# Mutating an antibody against a lipoprotein thioredoxin

The target is a lipoprotein thioredoxin from Campylobacterales: MKKLLLTLIFTFTTILQAAETPTFALKTIDDKNITVSQIKISDTESGLNFHEFKGKAVILSLFGHRCPPCIKEIPEFIKLTKKHKASKDLEIVAIESQRYSVNKLKEFVDDYDMNYNVIAGIEHNDFIDYIAKMAGYGRGIPLPLLIAINKDGEVEQVRAGLVREDELAMLIEDLND

The starting antibody Fv, with heavy (HC) and light (LC) chains each numbered sequentially: VH: QVQLQESGPGLVKPSETLSLTCTVSGFTSRRYGNHWVRQAPGKGLEWLGVIRSRGRTYYNTPFTSRLTISVDTSKNQFSLKLSSVTAADTAVYYCARELYSFLEHWGQGTLVTVSS VL: EIVLTQSPDFQSVTPKEKVTITCRASQSVFYNLHWYQQKPDQSPKLLIKHASPLQSGIPSRFSGSGSGTDFTLTINSLEAEDAATYYCQQQASYPLTFGQGTKLEIK

The two are predicted to dock like this:
């Protein structure tokens, strides 16, 4: 009786430890896989590990197809992606959060010449909800929402609304060094 | 529990350099935005500057020639030096730590009086 | 530099009242506006981040709203412990700036 109970407690503890790290399997509209897991930084602070982008800074952007300030950011993200192509030290991950279908989002990406990672949020509501909660939002996420993640997976900043070009440049320099 | 504590002299003579240290505890050795904010007696909050996680600094415009913010990661400390002080620099000085673009953790504050 | 102007500078209030404090920015900060509470002889305490989300541990009687240039902090049923000075703060552009503060006192 007592030995069997101790064995069950040990087995139960092992199972719980194996399931403690949430992991999200994201897929870009061009079918690339992006695996993201939570990193515990402190009691009140969590980070994000982008497995395929190890050692890179990540700009995570929640945007919408009917969001004028989001549209104004697209040219800057295109320029950043081109600027950092050779150094391979920055990735942009943009998630469409106004329920565009995958096919509509493919047309949108083509129309705007978006050259970075773009994800249809309609297929990843669990990750969007996780990101919103991490940033302190329950309902009504302001768009665009920019989450700047350094090379160690730590969230450096969360910006709500349009980020001006000069402020974005300063932010990227902080992330890359 | 993240905790911040300011330390340094409470009295500084005019024309000298005000020097303060903020000790961070209950946190990993990694640095984030580390800010200094001051408050003159009976007045509002005034942002002085920040040192970012990679050592880059940004200072409020009136202080760009007098202010230096630095960090010692081995001691989990960041510091403020304000040169050429006058009575106008008398204030409570706070260190504060940024999380997600807002100042979440604050020290208790330390009063620095500039007097001859 | 983005100037934040709060209104009123001072208000004498009665428990259970609804209290409204405004913050106006000289140019758009979008949603990058935060609210702090400072009680006498204490350091500031974060209440509201990015215009509306409450910081963990803040009572639900506090709420924030607004975007762009016009922001509001509301205390829906004032309690005596809410007597403090309240500051808005923007982080859309360096230098970071605070409003001049709004002091609430109990009648």
């Amino acid at each position: 009786m007592k030995k069997l109970l101790l064995t069950l407690i040990f087995t139960f503890t092992t199972i719980l430890q194996a399931a403690e790290t949430p992991t999200f399997a994201l897929k870009t509209i061009d079918d690339k896989n992006i695996t993201v897991s939570q990193i515990k930084i402190s009691d009140t602070e969590s980070g994000l590990n982008f497995h395929e982008f190890k050692g890179k800074a990540v700009i995570l952007s929640l945007f919408g197809h009917r969001c004028p300030p989001c549209i104004k950011e697209i040219p800057e993200f295109i320029k950043l992606t081109k600027k950092h192509k050779a150094s391979k030290d920055l990735e942009i991950v943009a998630i469409e959060s106004q329920r565009y279908s995958v096919n509509k989002l493919k047309e949108f990406v083509d129309d705007y010449d978006m050259n970075y990672n773009v994800i249809a949020g309609i297929e990843h509501n669990d990750f969007i909800d996780y990101i919103a909660k991490m940033a302190g939002y329950g309902r009504g996420i302001p768009l665009p929402l920019l989450i700047a993640i350094n090379k160690d997976g730590e969230v450096e900043q969360v910006r709500a609304g349009l980020v001006r070009e000069d402020e974005l440049a300063m932010l990227i320099e902080d992330l890359n060094d | 529990q993240v905790q911040l504590q300011e330390s340094g002299p409470g009295l500084v003579k005019p024309s000298e350099t005000l020097s303060l240290t903020c000790t961070v505890s209950g946190f990993t050795s990694r640095r984030y935005g580390n800010h200094w904010v001051r408050q003159a007696p009976g007045k509002g909050l005034e942002w002085l500057g920040v040192i970012r996680s990679r050592g880059r600094t940004y200072y409020n415009t009136p202080f760009t020639s007098r202010l230096t913010i630095s960090v010692d990661t081995s001691k989990n400390q960041f510091s403020l030096k304000l040169s050429s002080v006058t009575a106008a620099d008398t204030a409570v000085y706070y260190c504060a730590r940024e999380l997600y673009s807002f100042l979440e953790h604050w020290g208790q504050g330390t009063l620095v009086t500039v007097s001859s | 530099e983005i100037v934040l102007t709060q209104s009123p500078d001072f208000q004498s209030v009665t428990p259970k009242e609804k209290v409204t404090i405004t913050c106006r920015a000289s140019q758009s900060v979008f949603y990058n506006l935060h609210w702090y509470q400072q009680k006498p002889d204490q350091s500031p305490k974060l209440l509201i981040k990015h215009a509306s989300p409450l910081q963990s541990g803040i009572p639900s009687r506090f709420s924030g709203s607004g975007s762009g240039t016009d922001f509001t902090l509301t205390i829906n049923s004032l309690e005596a412990e809410d007597a403090a000075t309240y500051y808005c703060q923007q982080q859309a552009s360096y230098p970071l700036t605070f409003g001049q503060g709004t002091k609430l006192e109990i009648k």

All structures and binding effects described here are computed predictions, not measurements.

## The outer loops and the target's Val158 strand

The first mutant has leucine in place of HC Phe27 and glutamate in place of LC Ser93. The phenylalanine rests on Ile41 and Ser42, and the serine hydrogen-bonds to Glu167 (residues without a chain label belong to the target). Predicted affinity decreases sharply, so the starting design remains the parent sequence. No reliable complex emerges, though repulsion between the new glutamate and Glu167 is a plausible cause.

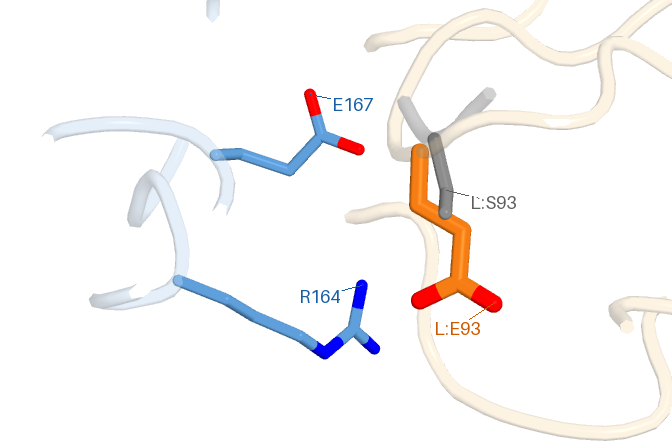
Glutamate (new, orange) in place of LC Ser93 (old, gray), with target Arg164 and Glu167 (blue). The close-ups each come from a single predicted structure, whose polar contacts are dashed; the text counts only contacts that most of the models share.

Next come lysine in place of HC Arg31, arginine in place of HC Tyr100 and tyrosine in place of LC Phe30. HC Arg31 has no stable partner, HC Tyr100 touches Val155, Val158 and the Ser46 backbone, and LC Phe30 lies against Gly161 and Leu162. This mutant is more likely to bind, by the model, and becomes the parent sequence. The lysine reaches Asp152 and Glu154, while the other replacements preserve existing contacts. Charge pairing may help, but no mutation is tested separately.

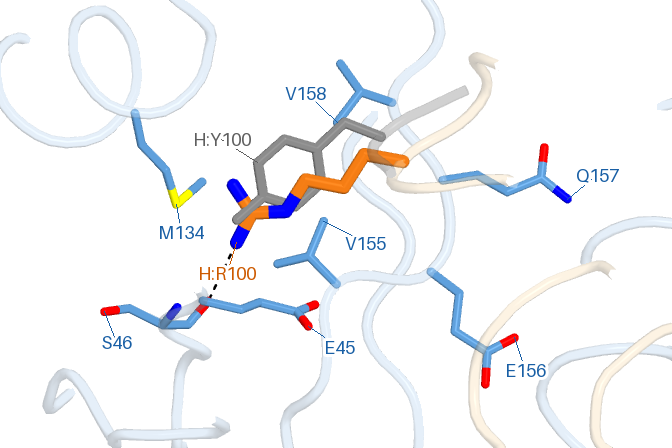
Arginine in place of HC Tyr100, with target Ser46, Val155 and Val158.

Glutamate in place of LC Asn32 alters a residue that touches Arg159 and hydrogen-bonds to the Ala160 backbone. The result is inferior by the score and is dropped. A salt bridge to Arg159 forms, but perhaps cannot repay the loss of the backbone bond and of HC Lys31's acidic partners.

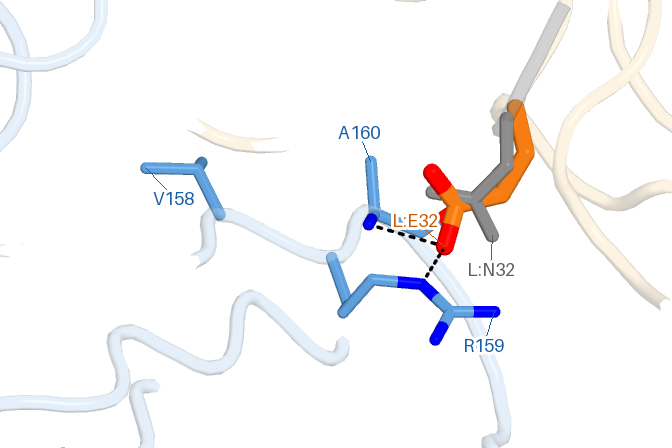
Glutamate in place of LC Asn32, with target Arg159 and Ala160.

Another mutant carries glutamine in place of LC Ser28, methionine in place of LC Tyr31 and glutamate in place of LC Pro53. The serine's backbone bonds to Arg164, the tyrosine sits on Pro142 and Ala160, and the proline meets Gly136 and Tyr137. Binding is far less likely, by the model, and the parent sequence stands. Without a dependable structure, contacts cannot explain the decline.

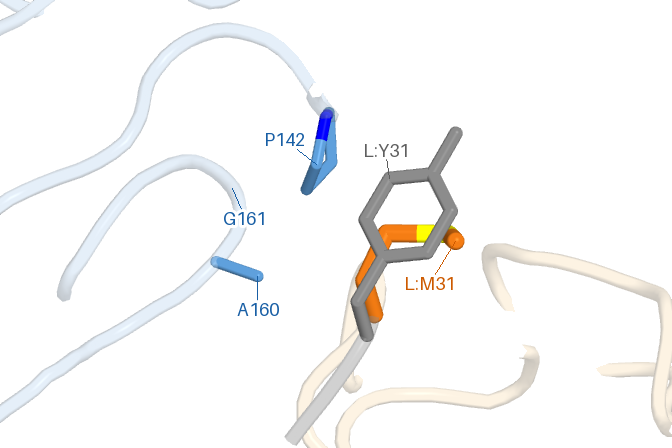
Methionine in place of LC Tyr31, with target Pro142, Ala160 and Gly161.

## The acidic patch around target Asp174

Asparagine goes in place of both HC Arg52, which touches Asp174, and HC Tyr58, which contacts Met170 and Asp174. Predicted affinity decreases, and neither mutation is kept. HC Asn52 hydrogen-bonds to Asp174, but HC Asn58 loses its hold on the target. Removing a positive charge beside this acidic patch may contribute.

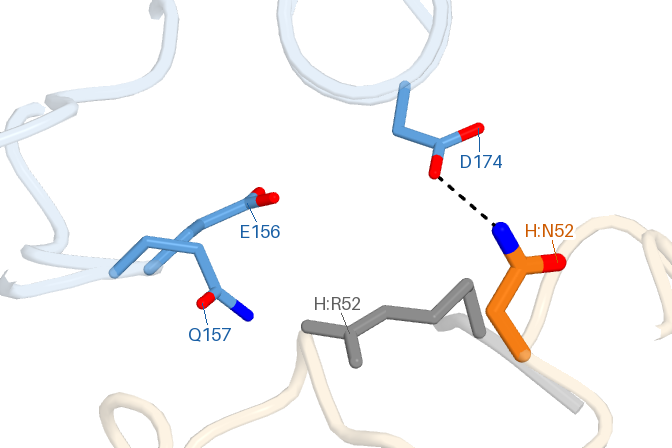
Asparagine in place of HC Arg52, with target Glu156, Gln157 and Asp174.

Tyrosine in place of HC Gly33 adds a side chain where there is no lasting contact. The mutant is superior by the score and is carried forward. The tyrosine lies against Gln157 and Asp174 and hydrogen-bonds to the latter, suggesting that it fills vacant space while satisfying a polar partner.

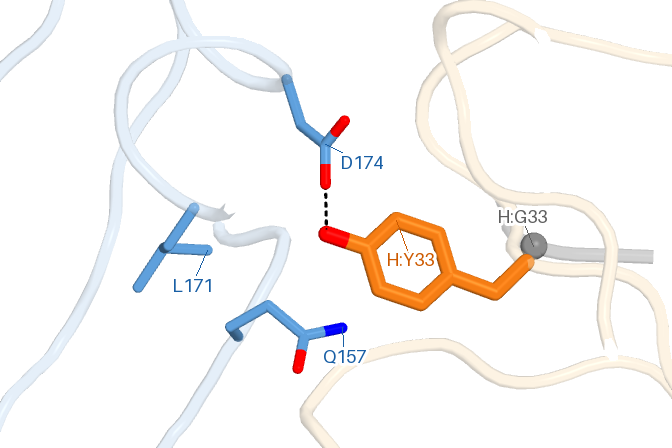
Tyrosine in place of HC Gly33, with target Gln157, Leu171 and Asp174.

Arginine in place of HC Ser53, which only grazes Asp174, is now paired with glutamate in place of LC Asn32, which bonds to the Ala160 backbone. Predicted affinity increases, and both join the parent sequence. The arginine forms salt bridges with Glu156 and Asp177. The glutamate pairs with Arg159, this time retaining the Ala160 bond. Its earlier showing points toward the arginine as the helpful change, but the background also differs.

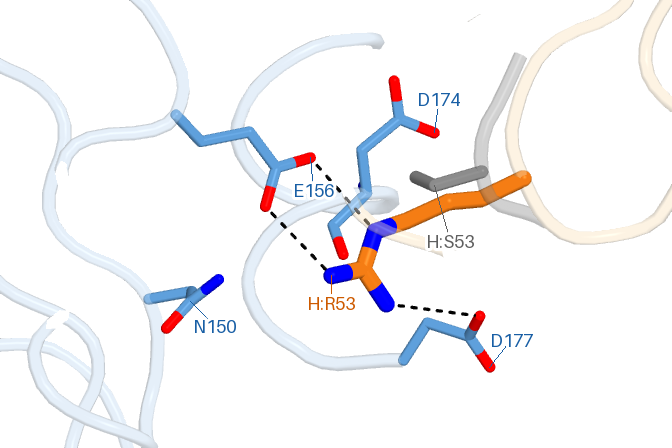
Arginine in place of HC Ser53, with target Glu156, Asp174 and Asp177.

## Target Gln157, Arg159 and the neighboring helix

The next mutant has serine in place of HC Tyr33 and tyrosine in place of HC Arg100. The outgoing tyrosine bonds to Glu156, Gln157 and Asp174, while the arginine contacts Ser46, Val155, Glu156 and Val158. The pair is far inferior by the score and is discarded. No trustworthy complex is predicted, but serine is probably too short to do HC Tyr33's work.

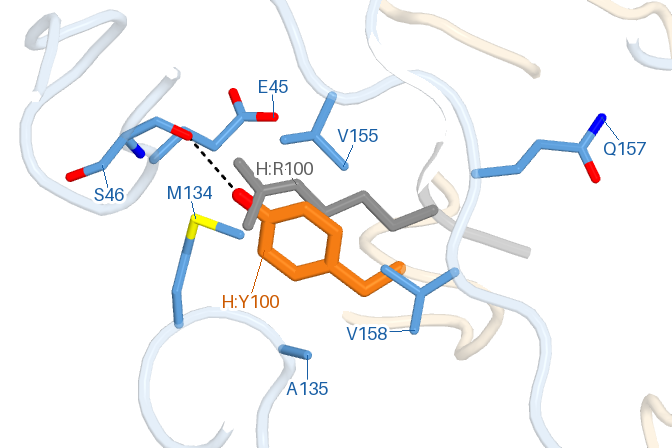
Tyrosine in place of HC Arg100, with target Ser46, Val155 and Val158.

Histidine in place of HC Tyr33 then comes with leucine in place of LC Tyr31 and glutamine in place of LC Glu32. These alter the same HC Tyr33 bonds, plus LC contacts with Pro142, Arg159 and Ala160. Predicted affinity decreases steeply, leaving the parent sequence unchanged. The antibody shifts: histidine keeps only the Asp174 bond, leucine moves to Val158, and glutamine touches Arg159 without a salt bridge. Several anchors seem to loosen together.

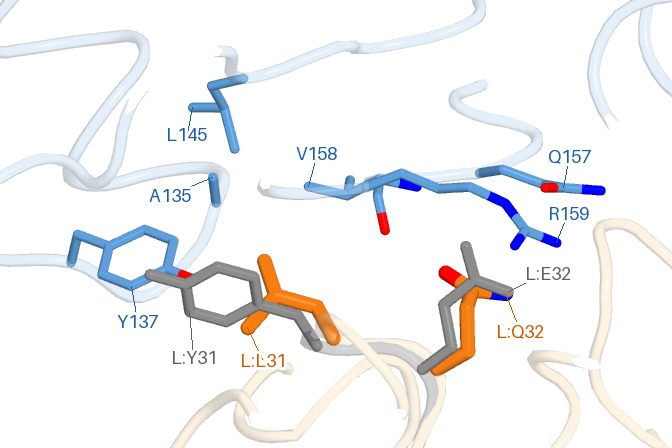
Glutamine in place of LC Glu32 and leucine in place of LC Tyr31, with the old binder overlaid on the new pose near target Val158 and Arg159.

Asparagine in place of HC Tyr58, which rests on Met170, now appears alone. Predicted affinity is essentially unchanged, and the parent sequence keeps its tyrosine. The asparagine only brushes Met170, but HC Arg52 picks up that contact and may compensate.

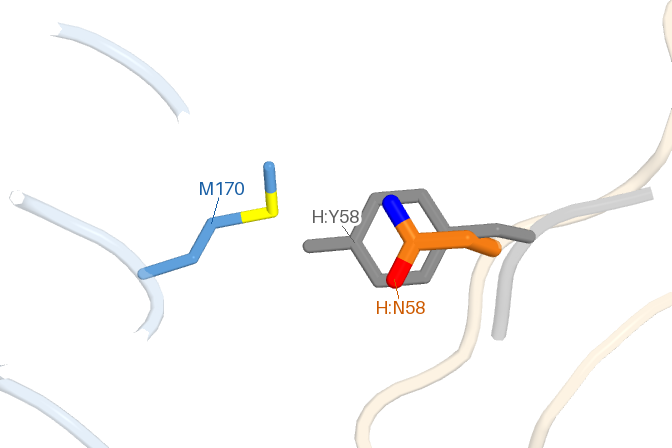
Asparagine in place of HC Tyr58, with target Met170.

Tyrosine in place of HC Arg100, which lies on Val155 and Val158, is combined with glycine in place of LC Pro53, which lies on Gly136 and Tyr137. This mutant is less likely to bind, by the model, and is set aside. Tyrosine maintains the valine contacts, whereas glycine scarcely reaches the proline's partners. Losing the proline's rigid ring is a plausible cost.

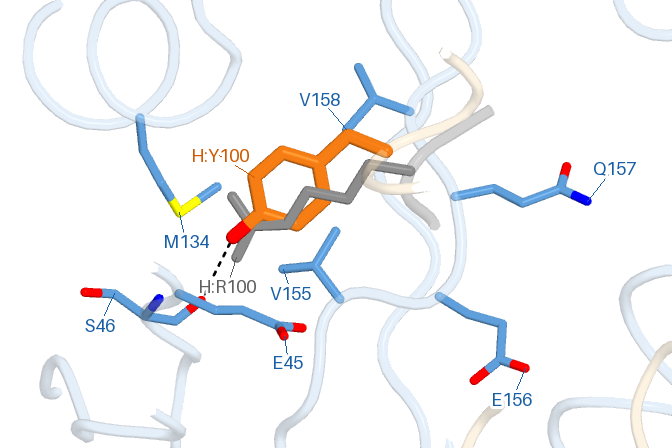
Tyrosine in place of HC Arg100, with target Glu45, Val155 and Val158.

Tyrosine in place of HC Arg100, over the same valines, is next combined with arginine in place of LC Gln91, which skims Arg159. Predicted affinity increases, giving a new parent sequence. The tyrosine again covers the valines. LC Arg91 bonds to Gln157, forms a salt bridge with Glu167 and meets Arg159 through its own backbone. These gains may outweigh repulsion from Arg159, although neither mutation is isolated.

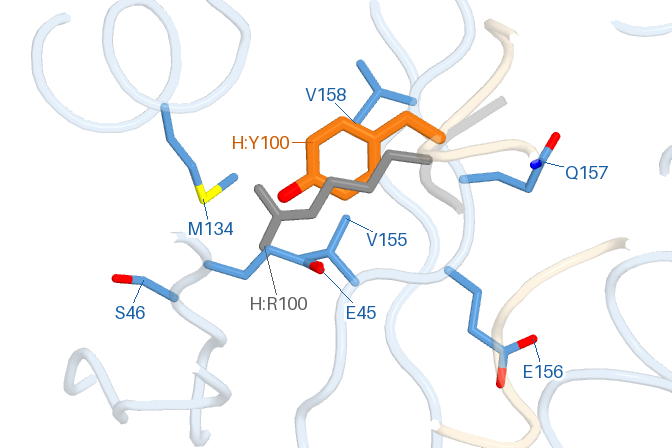
Tyrosine in place of HC Arg100, with target Val155, Gln157 and Val158.

## The target's acidic end and the loop after Ala160

Glycine in place of HC Tyr33 accompanies lysine in place of HC Arg54. The tyrosine contacts Gln157 and Asp174, and the arginine engages Asp177 and the Glu173 backbone. By the model, binding becomes much less likely, so both are dropped. Glycine makes no sustained contact, and lysine touches Asp177 without the salt bridge or backbone bond. Either loss could matter.

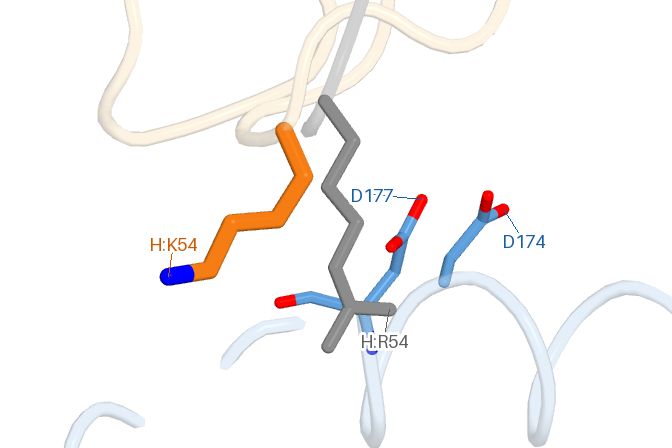
Lysine in place of HC Arg54, with the old binder overlaid on the new pose near target Asp174 and Asp177.

Glycine in place of HC Arg56 and tyrosine in place of LC Glu32 change the salt-bridge partners of Glu173 and Arg159, respectively. By the score, the mutant is far inferior, and the parent sequence stays. The tyrosine spreads over Arg159, Ala160 and Gly161, but both bridges disappear, suggesting that extra surface does not make up for the charge pairing.

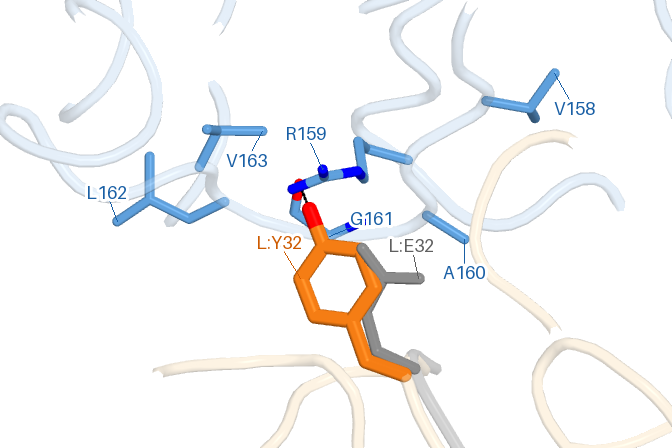
Tyrosine in place of LC Glu32, with target Arg159, Ala160 and Gly161.

Serine in place of HC Tyr33, the partner of Gln157 and Asp174, comes with histidine in place of LC Tyr31, the partner of Pro142 and Ala160. Predicted affinity decreases, and neither is retained. Histidine preserves its predecessor's contacts, while serine merely grazes Glu156, making the missing HC ring the likelier cause.

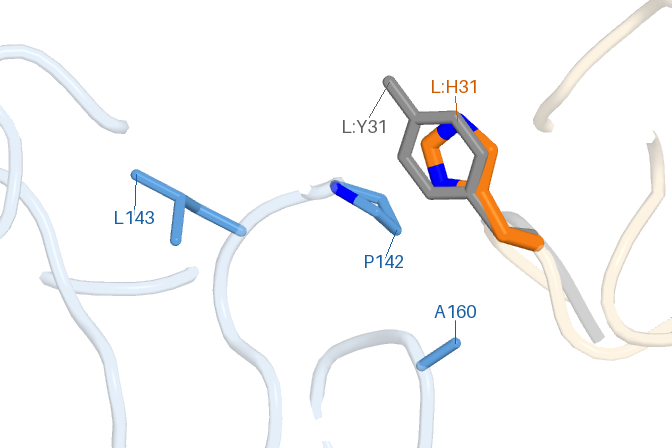
Histidine in place of LC Tyr31, with target Pro142, Leu143 and Ala160.

Serine in place of LC Tyr30 and isoleucine in place of LC Tyr31 change adjacent rings. The first covers Pro69, Gly161 and Leu162, and the second Pro142 and Ala160. The mutant is inferior by the score and is not kept. Serine bonds to the Leu162 backbone and isoleucine touches Ala160 and Gly161, but neither reaches the prolines, which may suit broad aromatic faces.

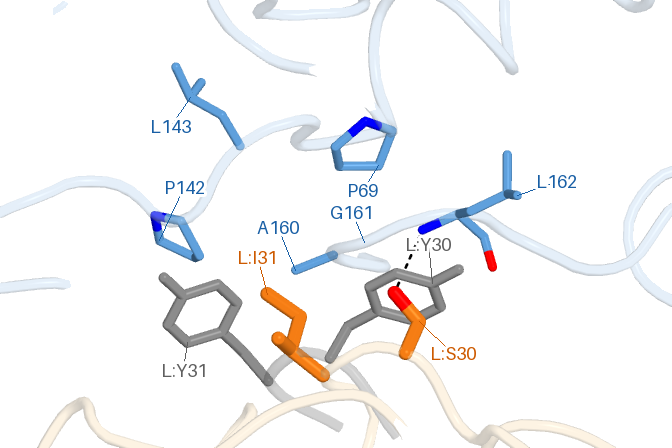
Serine in place of LC Tyr30 and isoleucine in place of LC Tyr31, with target Pro69, Pro142, Ala160 and Leu162.

## The whole interface

The best design is far more likely to bind than the start, by the model, and its interface is confidently predicted. It gains HC Lys31, HC Tyr33, HC Arg53, LC Tyr30, LC Glu32 and LC Arg91, with HC Tyr100 restored.

Its sequence is: VH: QVQLQESGPGLVKPSETLSLTCTVSGFTSRKYYNHWVRQAPGKGLEWLGVIRRRGRTYYNTPFTSRLTISVDTSKNQFSLKLSSVTAADTAVYYCARELYSFLEHWGQGTLVTVSS VL: EIVLTQSPDFQSVTPKEKVTITCRASQSVYYELHWYQQKPDQSPKLLIKHASPLQSGIPSRFSGSGSGTDFTLTINSLEAEDAATYYCQQRASYPLTFGQGTKLEIK

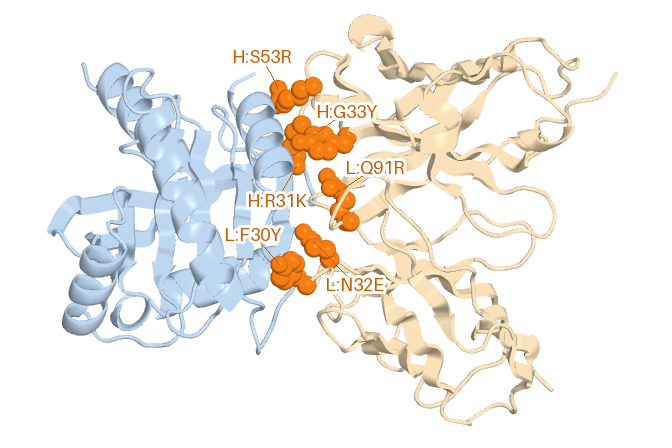
The final complex, with the target pale blue, the binder pale orange and side chains that differ from the start as orange spheres.

The predictions favor positive side chains facing the target's acids: HC Lys31 near Glu45, and arginines at HC positions 30, 52, 53, 54 and 56 and LC position 91 around Glu156, Glu167, Glu173, Asp174 and Asp177. LC Glu32 complements Arg159, though it is favored only in combination with other mutations.

They also favor rings that fill the interface. HC Tyr33, against Gln157 and Asp174, has the clearest support, while combined mutants point to LC Tyr30, LC Tyr31 and LC Pro53 against the target's loops. Either tyrosine or arginine at HC position 100 can cover the valines, and HC Tyr58 appears replaceable. The predictions argue against shrinking HC Tyr33, removing those LC rings, breaking established salt bridges or placing an acid beside Glu167.